Holding this site means covering a greasy patch while accommodating the charges around it. Valines, prolines and aromatic rings offer nonpolar surface, while nearby arginines and acidic side chains need water or polar partners. The target is Immunity protein 8 of a polymorphic toxin system from Actinomycetes, and the design is a helical minibinder of 72 residues.

Target sequence: MGEWLPVVYRGDEAWIGIMPDGRIGVGVELEGRATLEDSRFVPLWPLLERPFSKCLDELSQEWDTLGKGGVSTPEKLMELTVESAWNSGRPYWMRLAALWVIEMTHSENFDPGFVREILNEMRRSEIVESEVRNRMQQTTSIFPPADGE

Starting binder: MTRLEKYRRNFEKIKEEYKKHPEEYSDLEDVIEKIDGDLEKLKKLGQYNYIEVEIIFYQYHDDLVPMFEKVR

The predicted pose of the binder on its target:
């Protein structure tokens, strides 16, 4: 049993870190409060309001430490956060998650199975506003596979 | 001011305005009851802390934010 280790500042006085039991969690600077798994990643929903690439960079910078907490890559943590927000049924957070998924389609290290599956769900959902749905269409229809594929 | 501090302050303001003019803000009653109920559950479980309270308020963002702008 270790001590709470704050690692990445989430904002609003909260930190992402390593809980005393070794799992990735969230808390205030001096004390871990919940594992991300037990809190269903809700404490990370505010990250969806941040620029995608900046969030990925900040997590990646500290991943040698955070990766010990049971989530293998920063990309996987971001996937879990998007999945949590999308499955929440809460339109504000679901819409932010959809914008991040569009970004994921242009990034190399996200699981293509995850991205494809969740993008298909989002395209069918009434929650996704028409402007965002149009961007999803442009992402897949404007960048066709290269001729040799 | 943190987002939780804003939510809590504005939520108390909403509850005050609802008490003064319940007919004008009748659409807020269900949200107030749900949030207070969720907060009471945390207290009963001994889990009333910054992160757990914050989690509750995030889930009600869609209900609360438009109303924060209406309350005077």
């Amino acid at each position: 049993m270790g001590e709470w280790l704050p690692v990445v500042y989430r904002g609003d006085e909260a930190w992402i870190g390593i809980m005393p039991d070794g799992r990735i969690g969230v808390g205030v600077e001096l004390e871990g409060r919940a594992t991300l798994e037990d809190s269903r990643f809700v404490p990370l929903w505010p990250l969806l309001e941040r620029p995608f690439s900046k969030c990925l960079d900040e997590l990646s910078q500290e991943w040698d430490t955070l990766g010990k907490g049971g989530v293998s890559t920063p990309e996987k943590l971001m996937e879990l956060t998007v999945e949590s927000a999308w499955n929440s049924g809460r339109p504000y957070w679901m819409r932010l998650a959809a914008l991040w998924v569009i970004e994921m389609t242009h990034s190399e290290n996200f699981d293509p199975g995850f991205v494809r599956e969740i993008l298909n769900e989002m395209r069918r959902s009434e929650i996704v506003e028409s402007e965002v749905r149009n961007r999803m269409q442009q992402t897949t229809s404007i960048f066709p596979p290269a001729d040799g594929e | 001011m943190t987002r939780l501090e804003k939510y809590r302050r504005n939520f108390e303001k909403i509850k005050e305005e609802y008490k003064k003019h319940p007919e004008e803000y009748s659409d807020l009653e269900d949200v107030i009851e749900k949030i207070d109920g969720d907060l009471e559950k945390l207290k009963k479980l001994g889990q009333y802390n910054y992160i757990e309270v914050e989690i509750i308020f995030y889930q009600y963002h869609d209900d609360l934010v438009p109303m924060f702008e209406k309350v005077r």

All structures and binding effects here are computed, and only experiments could confirm them. Each step is compared with the reference, meaning the best design so far, and every change is made in the binder.

Q: What do R3K and Y50F do to the starting design?

A: They bring a large predicted loss. Lys3 keeps arginine's backbone hydrogen bond to target Asp12 and its salt bridge with target Glu49. Phe50 still lies against target Val28 and adds Ala14, but lacks the hydroxyl that bonded to the Asp12 backbone. That missing bond is a plausible cause, though neither change is tested alone.

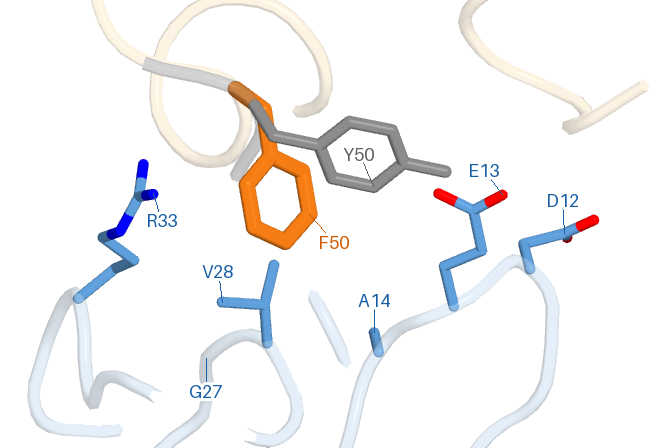
Y50F, with the old side chain gray, the new one orange, and target residues including Asp12, Ala14 and Val28 blue. Each close-up shows one of several predicted models, with close polar atoms joined by dashes; the description keeps to bonds found in a majority of the models.

Q: How does the design fare with T2K, R3I and E52F?

A: It is expected to be a much weaker binder. No reliable bound arrangement emerges, so the new contacts are unknown. In the reference, Thr2 rests on target Asp12 and Glu13, and Glu52 only grazes target Ala34. Isoleucine cannot reproduce Arg3's salt bridge to target Glu49, which may contribute.

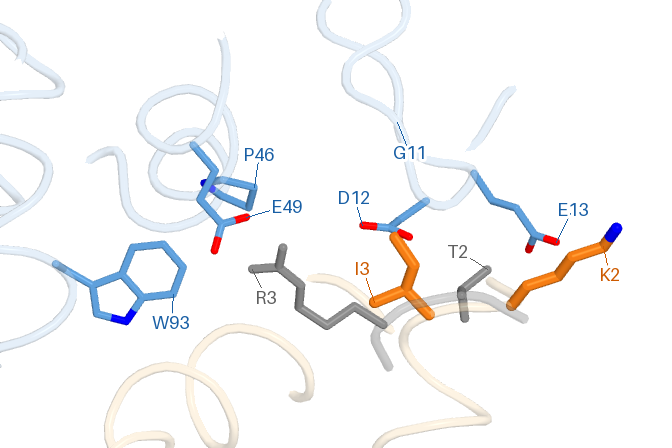
R3I and T2K, overlaid on the earlier design's pose, near target Asp12, Glu13 and Glu49.

Q: What follows from I51L, E52N and D62S?

A: Predicted affinity decreases sharply, and the variant cannot be placed with confidence. Binder Ile51 normally sits among target Val26, Gly27, Arg33 and Pro43, while binder Asp62 meets target Pro91 and Tyr92 and hydrogen-bonds to the latter's backbone. Reshaping the first side chain or shortening the second could disturb this fit.

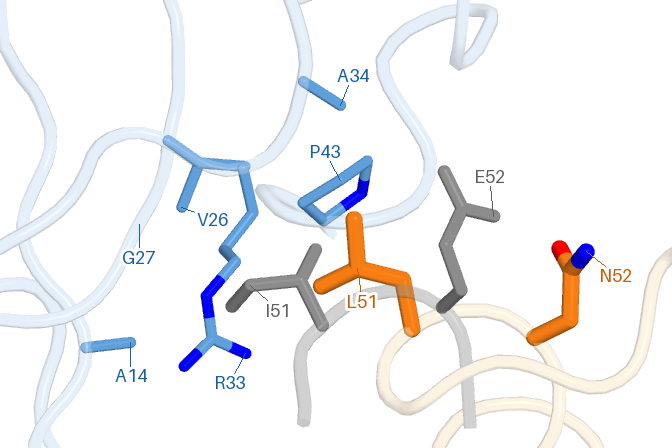
I51L and E52N beside target Val26, Arg33, Ala34 and Pro43.

Q: What does Q59W do alone?

A: It gives a predicted gain and becomes the reference. Like glutamine, Trp59 contacts target Trp45 and makes a backbone hydrogen bond to Arg90. Its broad ring also reaches target Ser88 and lies against Arg90, and binder Asp63 gains a salt bridge to that arginine. These contacts accompany the gain without establishing its cause.

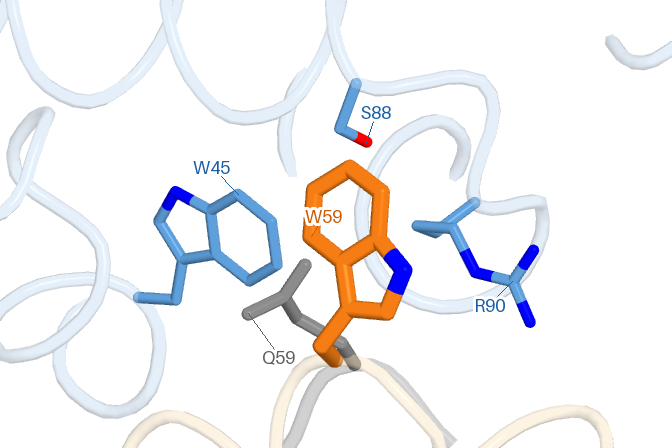
Q59W with target Trp45, Ser88 and Arg90.

Q: With Trp59 in place, what about Y7W and I51L?

A: The predicted loss is large. Position 7 has no lasting target contact with either ring. Leu51 keeps target Val26 and Arg33 but loses Gly27, and binder Tyr58 loses target Val42. Leucine branches farther from the backbone than isoleucine and may fit less snugly, although Trp7 could also disturb the binder's own fold.

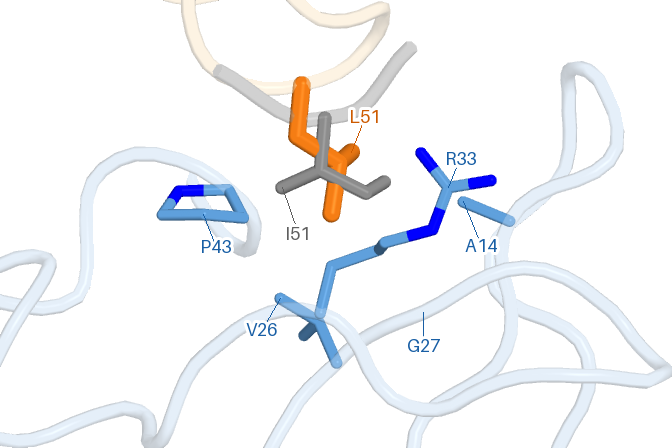
I51L among target Val26, Gly27 and Arg33.

Q: How does N49W affect the design?

A: Predicted affinity decreases greatly. This binder loop position lies against target Arg33 as either asparagine or tryptophan, so the contacts do not explain the result. The loop may accommodate a bulky ring poorly.

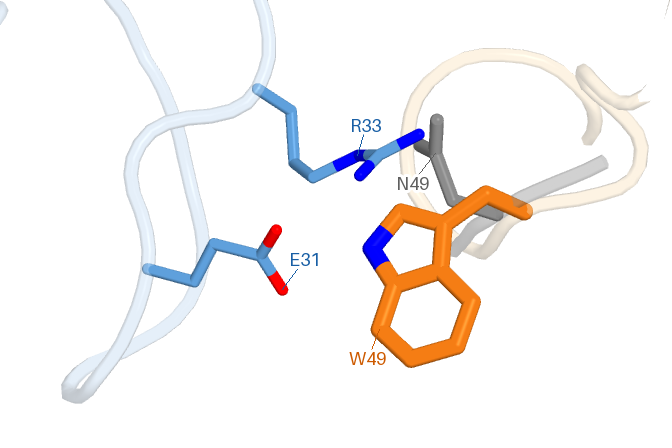
N49W near target Glu31 and Arg33.

Q: What comes of pairing E52N with W59L?

A: The variant is expected to be a stronger binder, and both changes carry forward. Asn52 gives up a negative charge and a marginal touch on target Ala34. Leu59 retains target Trp45 and the backbone bond to Arg90, but its packing no longer extends to Ser88 or Arg90, and binder Asp63 loses its salt bridge. These reduced contacts offer no clear reason for the gain.

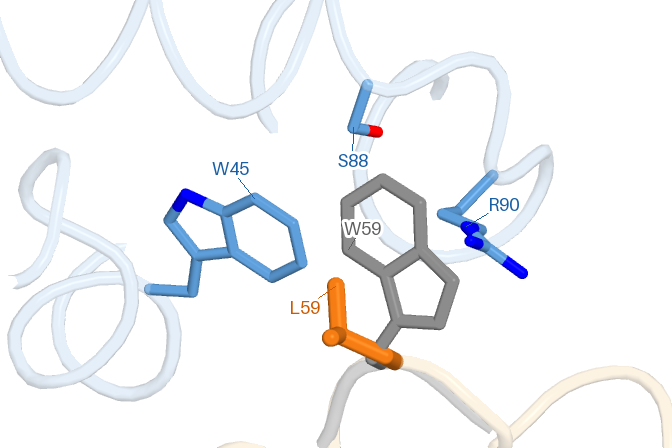
W59L beside target Trp45, Ser88 and Arg90.

Q: What happens with R3E and E54W?

A: A large predicted loss follows, with no dependable model of the complex. In the reference, binder Arg3 pairs with target Glu49, and binder Glu54 with target Arg10. Reversing one charge and removing the other probably undoes this complementarity.

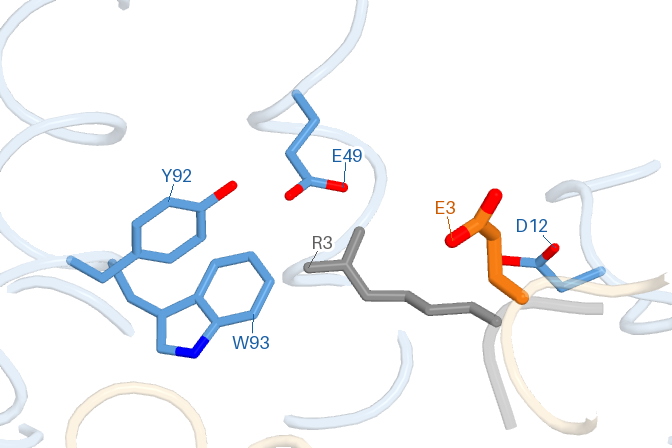
R3E near target Asp12 and Glu49.

Q: How do E17A, Y58L and F68Y compare with the reference?

A: Predicted affinity increases, making this the new reference. Positions 17 and 68 have no persistent target contact before or after. Leu58 loses tyrosine's hydrogen bond to target Arg10 but keeps Val42, Pro46 and Trp93, including the backbone bond to Trp93. Binder Leu59 now reaches target Val42, while binder Glu54 comes near the like-charged target Asp12. Closer nonpolar packing may help, but no single change can take the credit.

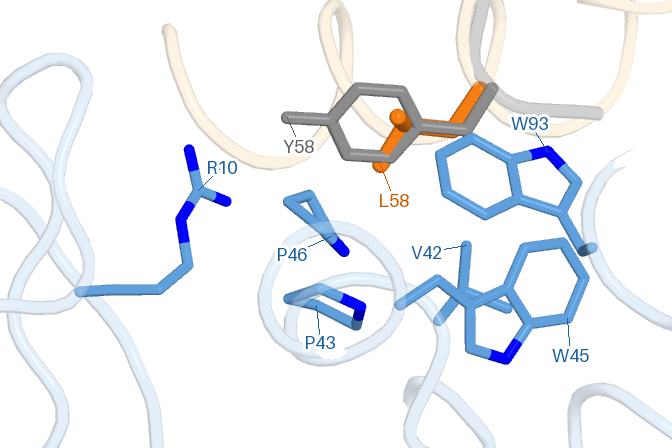
Y58L with target Arg10, Val42, Pro46 and Trp93.

Q: What does shortening an acid through E54D do?

A: Predicted affinity is about the same, so Glu54 stays. Asp54 preserves the salt bridge with target Arg10 and avoids the close approach to target Asp12. This suggests that either acid serves and that the nearby like charge costs little.

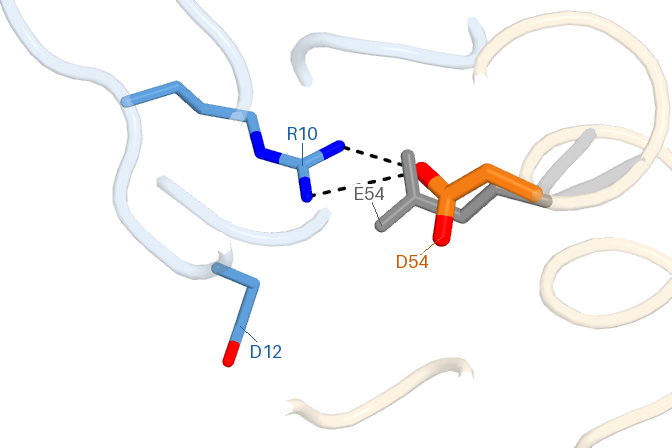
E54D with target Arg10 and Asp12.

Q: What is the effect of I55P with D62R?

A: A much weaker binder is expected, and its placement is uncertain. Ile55 had covered target Val42 and Pro43, and proline tends to disrupt a helix because it lacks a backbone amide hydrogen. Arg62 puts a long, positive side chain where aspartate bonded to the target's Tyr92 backbone. Either could be responsible.

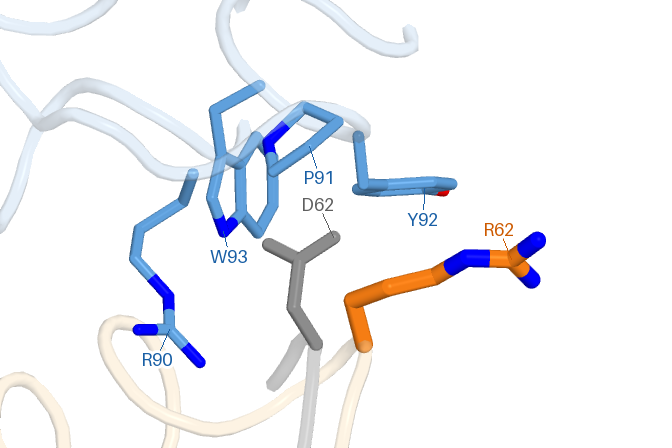
D62R near target Arg90, Pro91 and Tyr92.

Q: Where do Y50H, E54R and D62L lead?

A: They lead to a large predicted loss, without a trustworthy bound structure. Binder Tyr50 and Asp62 had hydrogen-bonded to the target backbone at Asp12 and Tyr92, respectively. Histidine has less reach, and leucine's side chain cannot form such a bond. Arg54 may also repel target Arg10, formerly a salt-bridge partner.

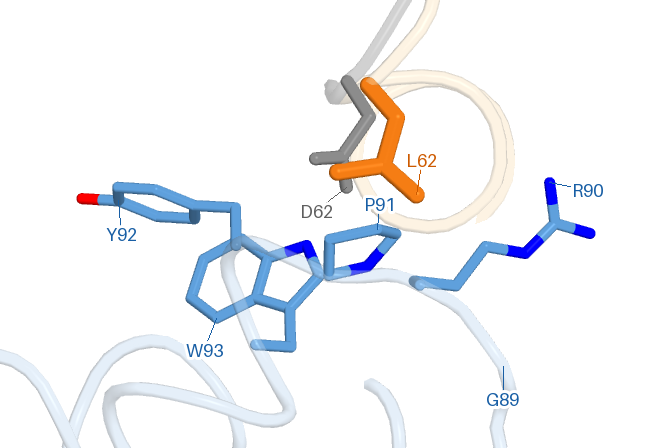
D62L, overlaid on the earlier design's pose, beside target Pro91, Tyr92 and Trp93.

Q: What do the acidic changes R9E and L59D do?

A: Predicted affinity holds roughly level, and the reference stands. Neither residue at position 9 engages the target steadily. Asp59 keeps the backbone bond to target Arg90 and exchanges packing against Val42 and Trp45 for a salt bridge with that arginine. The two effects may offset each other.

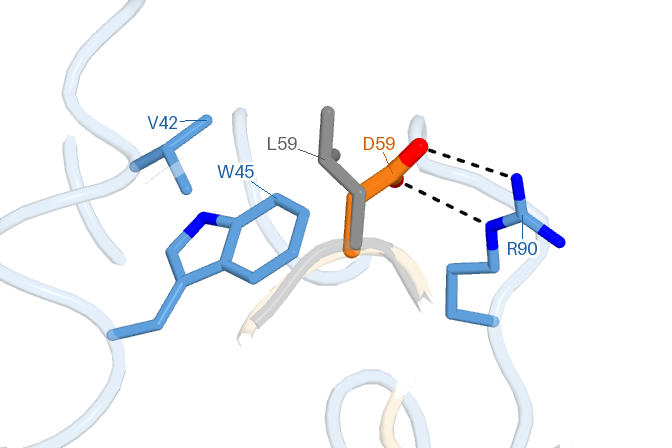
L59D with target Val42, Trp45 and Arg90.

Q: How does the design respond to N52S and I55S?

A: There is no clear predicted gain or loss, and neither is kept. Ser52 drops a faint contact with target Ala34. Ser55 still meets target Val42 but loses Pro43, while binder Arg3 gains a salt bridge with target Asp12. Isoleucine's bulk may be dispensable here, or its removal may be compensated.

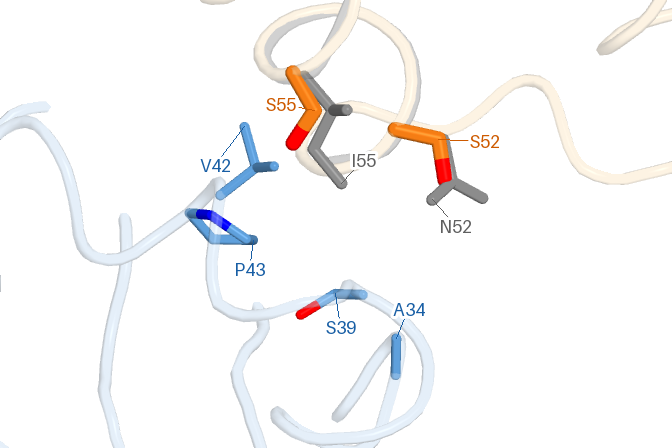
I55S and N52S near target Ala34, Val42 and Pro43.

Q: What results from N49Q, I51H and L59E?

A: Predicted affinity decreases. Gln49 lets go of target Arg33. His51 touches target Arg33 and Ala34 but leaves Val26, Gly27 and Pro43, and binder Tyr50 loses target Val28. Glu59 loses target Val42, keeps Trp45 and the Arg90 backbone bond, and forms a salt bridge with target Arg40. Lost packing around positions 49 to 51 may outweigh this and other new contacts.

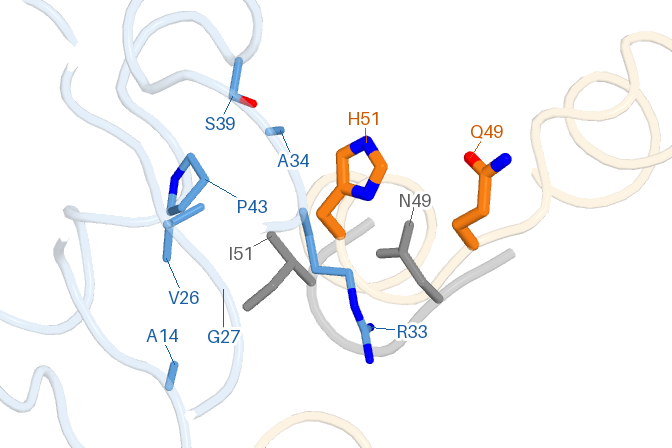
I51H and N49Q with target Val26, Gly27, Arg33 and Ala34.

Q: What happens when L59W restores tryptophan?

A: Predicted affinity is essentially unchanged, so Leu59 remains. Trp59 trades target Val42 for packing against Ser88 and Arg90, and binder Asp63 regains its bridge to Arg90. The tie hints that E52N drove the earlier gain alongside W59L, although the surrounding sequence now differs.

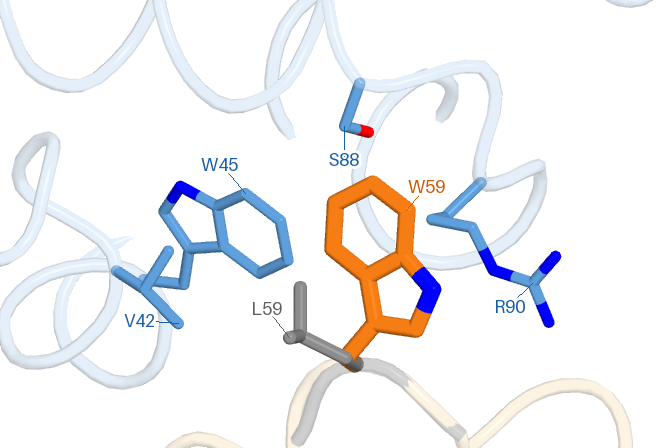
L59W among target Val42, Trp45, Ser88 and Arg90.

Q: How do N49Q, L58E and D63N fare together?

A: This variant is expected to be a far weaker binder. Glu58 keeps target Val42 and the backbone bond to Trp93, but no longer packs against Pro46 or Trp93. Gln49 only brushes target Arg33, and Asn63 picks up a glancing contact with target Arg90. Placing a charge on the nonpolar patch is a likely cost, though it is not isolated.

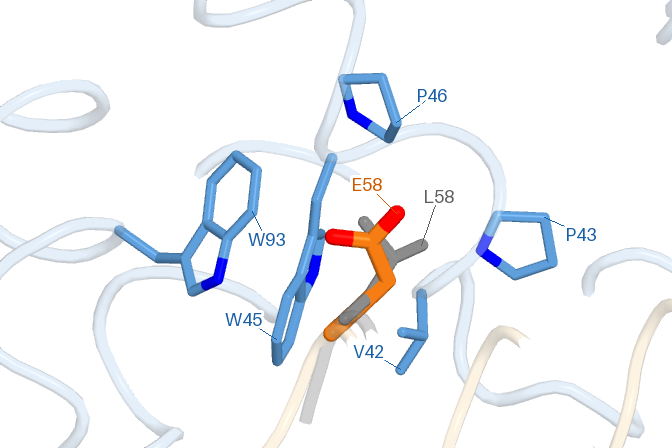
L58E with target Val42, Pro46 and Trp93.

Q: What about N49D with L58V?

A: The predicted effect is neutral, and the reference is retained. Asp49 lies against target Arg33 as asparagine did. Val58 keeps target Val42 and Trp93, including the backbone bond, and swaps Pro46 for Trp45. A smaller nonpolar side chain apparently suits this patch too.

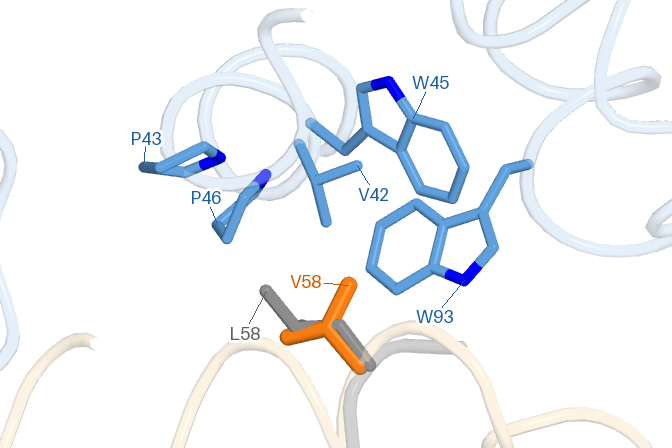
L58V beside target Val42, Trp45, Pro46 and Trp93.

Q: What does L59F do?

A: It leaves predicted affinity about where it was and is not adopted. Phe59 keeps target Trp45 and the backbone bond to Arg90, and leans on Arg90 in place of Val42. Binder Asp62 and Asp63 also engage that arginine, so added contacts need not mean a predicted gain.

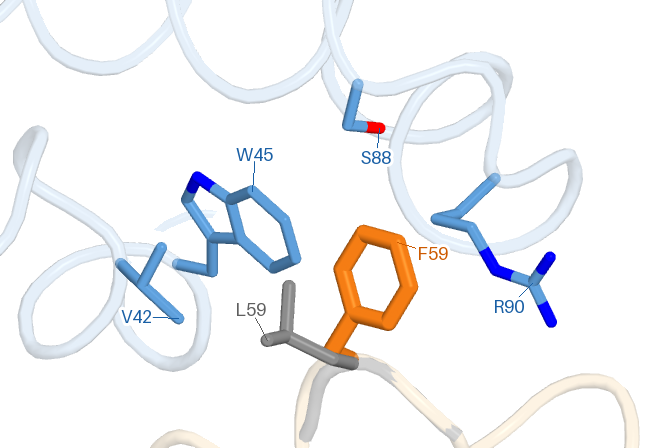
L59F with target Val42, Trp45 and Arg90.

The best design overall is the reference set in the ninth step. It carries E17A, E52N, Y58L, Q59L and F68Y relative to the start, has a confidently modelled interface, and is expected to be a much stronger binder.

Final binder: MTRLEKYRRNFEKIKEAYKKHPEEYSDLEDVIEKIDGDLEKLKKLGQYNYINVEIIFLLYHDDLVPMYEKVR

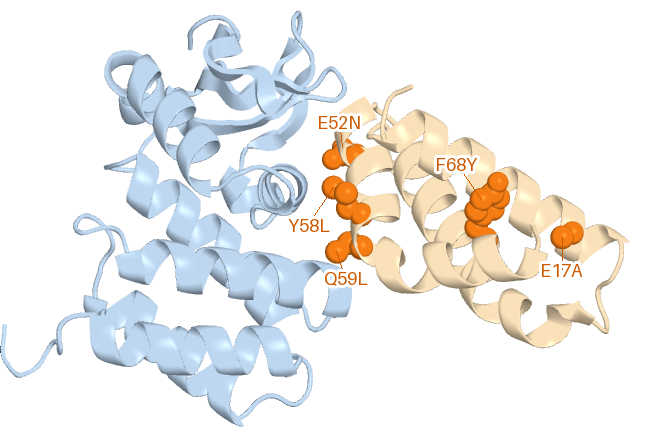
The final complex, with the target pale blue, the binder pale orange, and side chains that differ from the start as orange spheres.

The predictions favor a binder whose third helix covers the target's nonpolar patch, with isoleucine at 51 against target Val26, Gly27 and Pro43, and leucine or valine at 58 against target Val42 and Trp93. Around these, they favor binder Tyr50 and Asp62 bonding to the target backbone, an acid at 54 facing target Arg10, and a positive side chain at 3 facing target Glu49. Most of these preferences are inferred from combined changes.

Binder position 59 is more permissive: leucine, tryptophan and phenylalanine perform alike in the predictions, as does aspartate alongside R9E. Small polar residues appear to suit 49 and 52, and 55 tolerates serine alongside N52S. The predictions argue against tryptophan at 49 and, less directly, against leucine or histidine at 51, proline at 55, an acid at 58, reversed charges at 3 or 54, and removing the hydrogen-bonding groups at 50 and 62.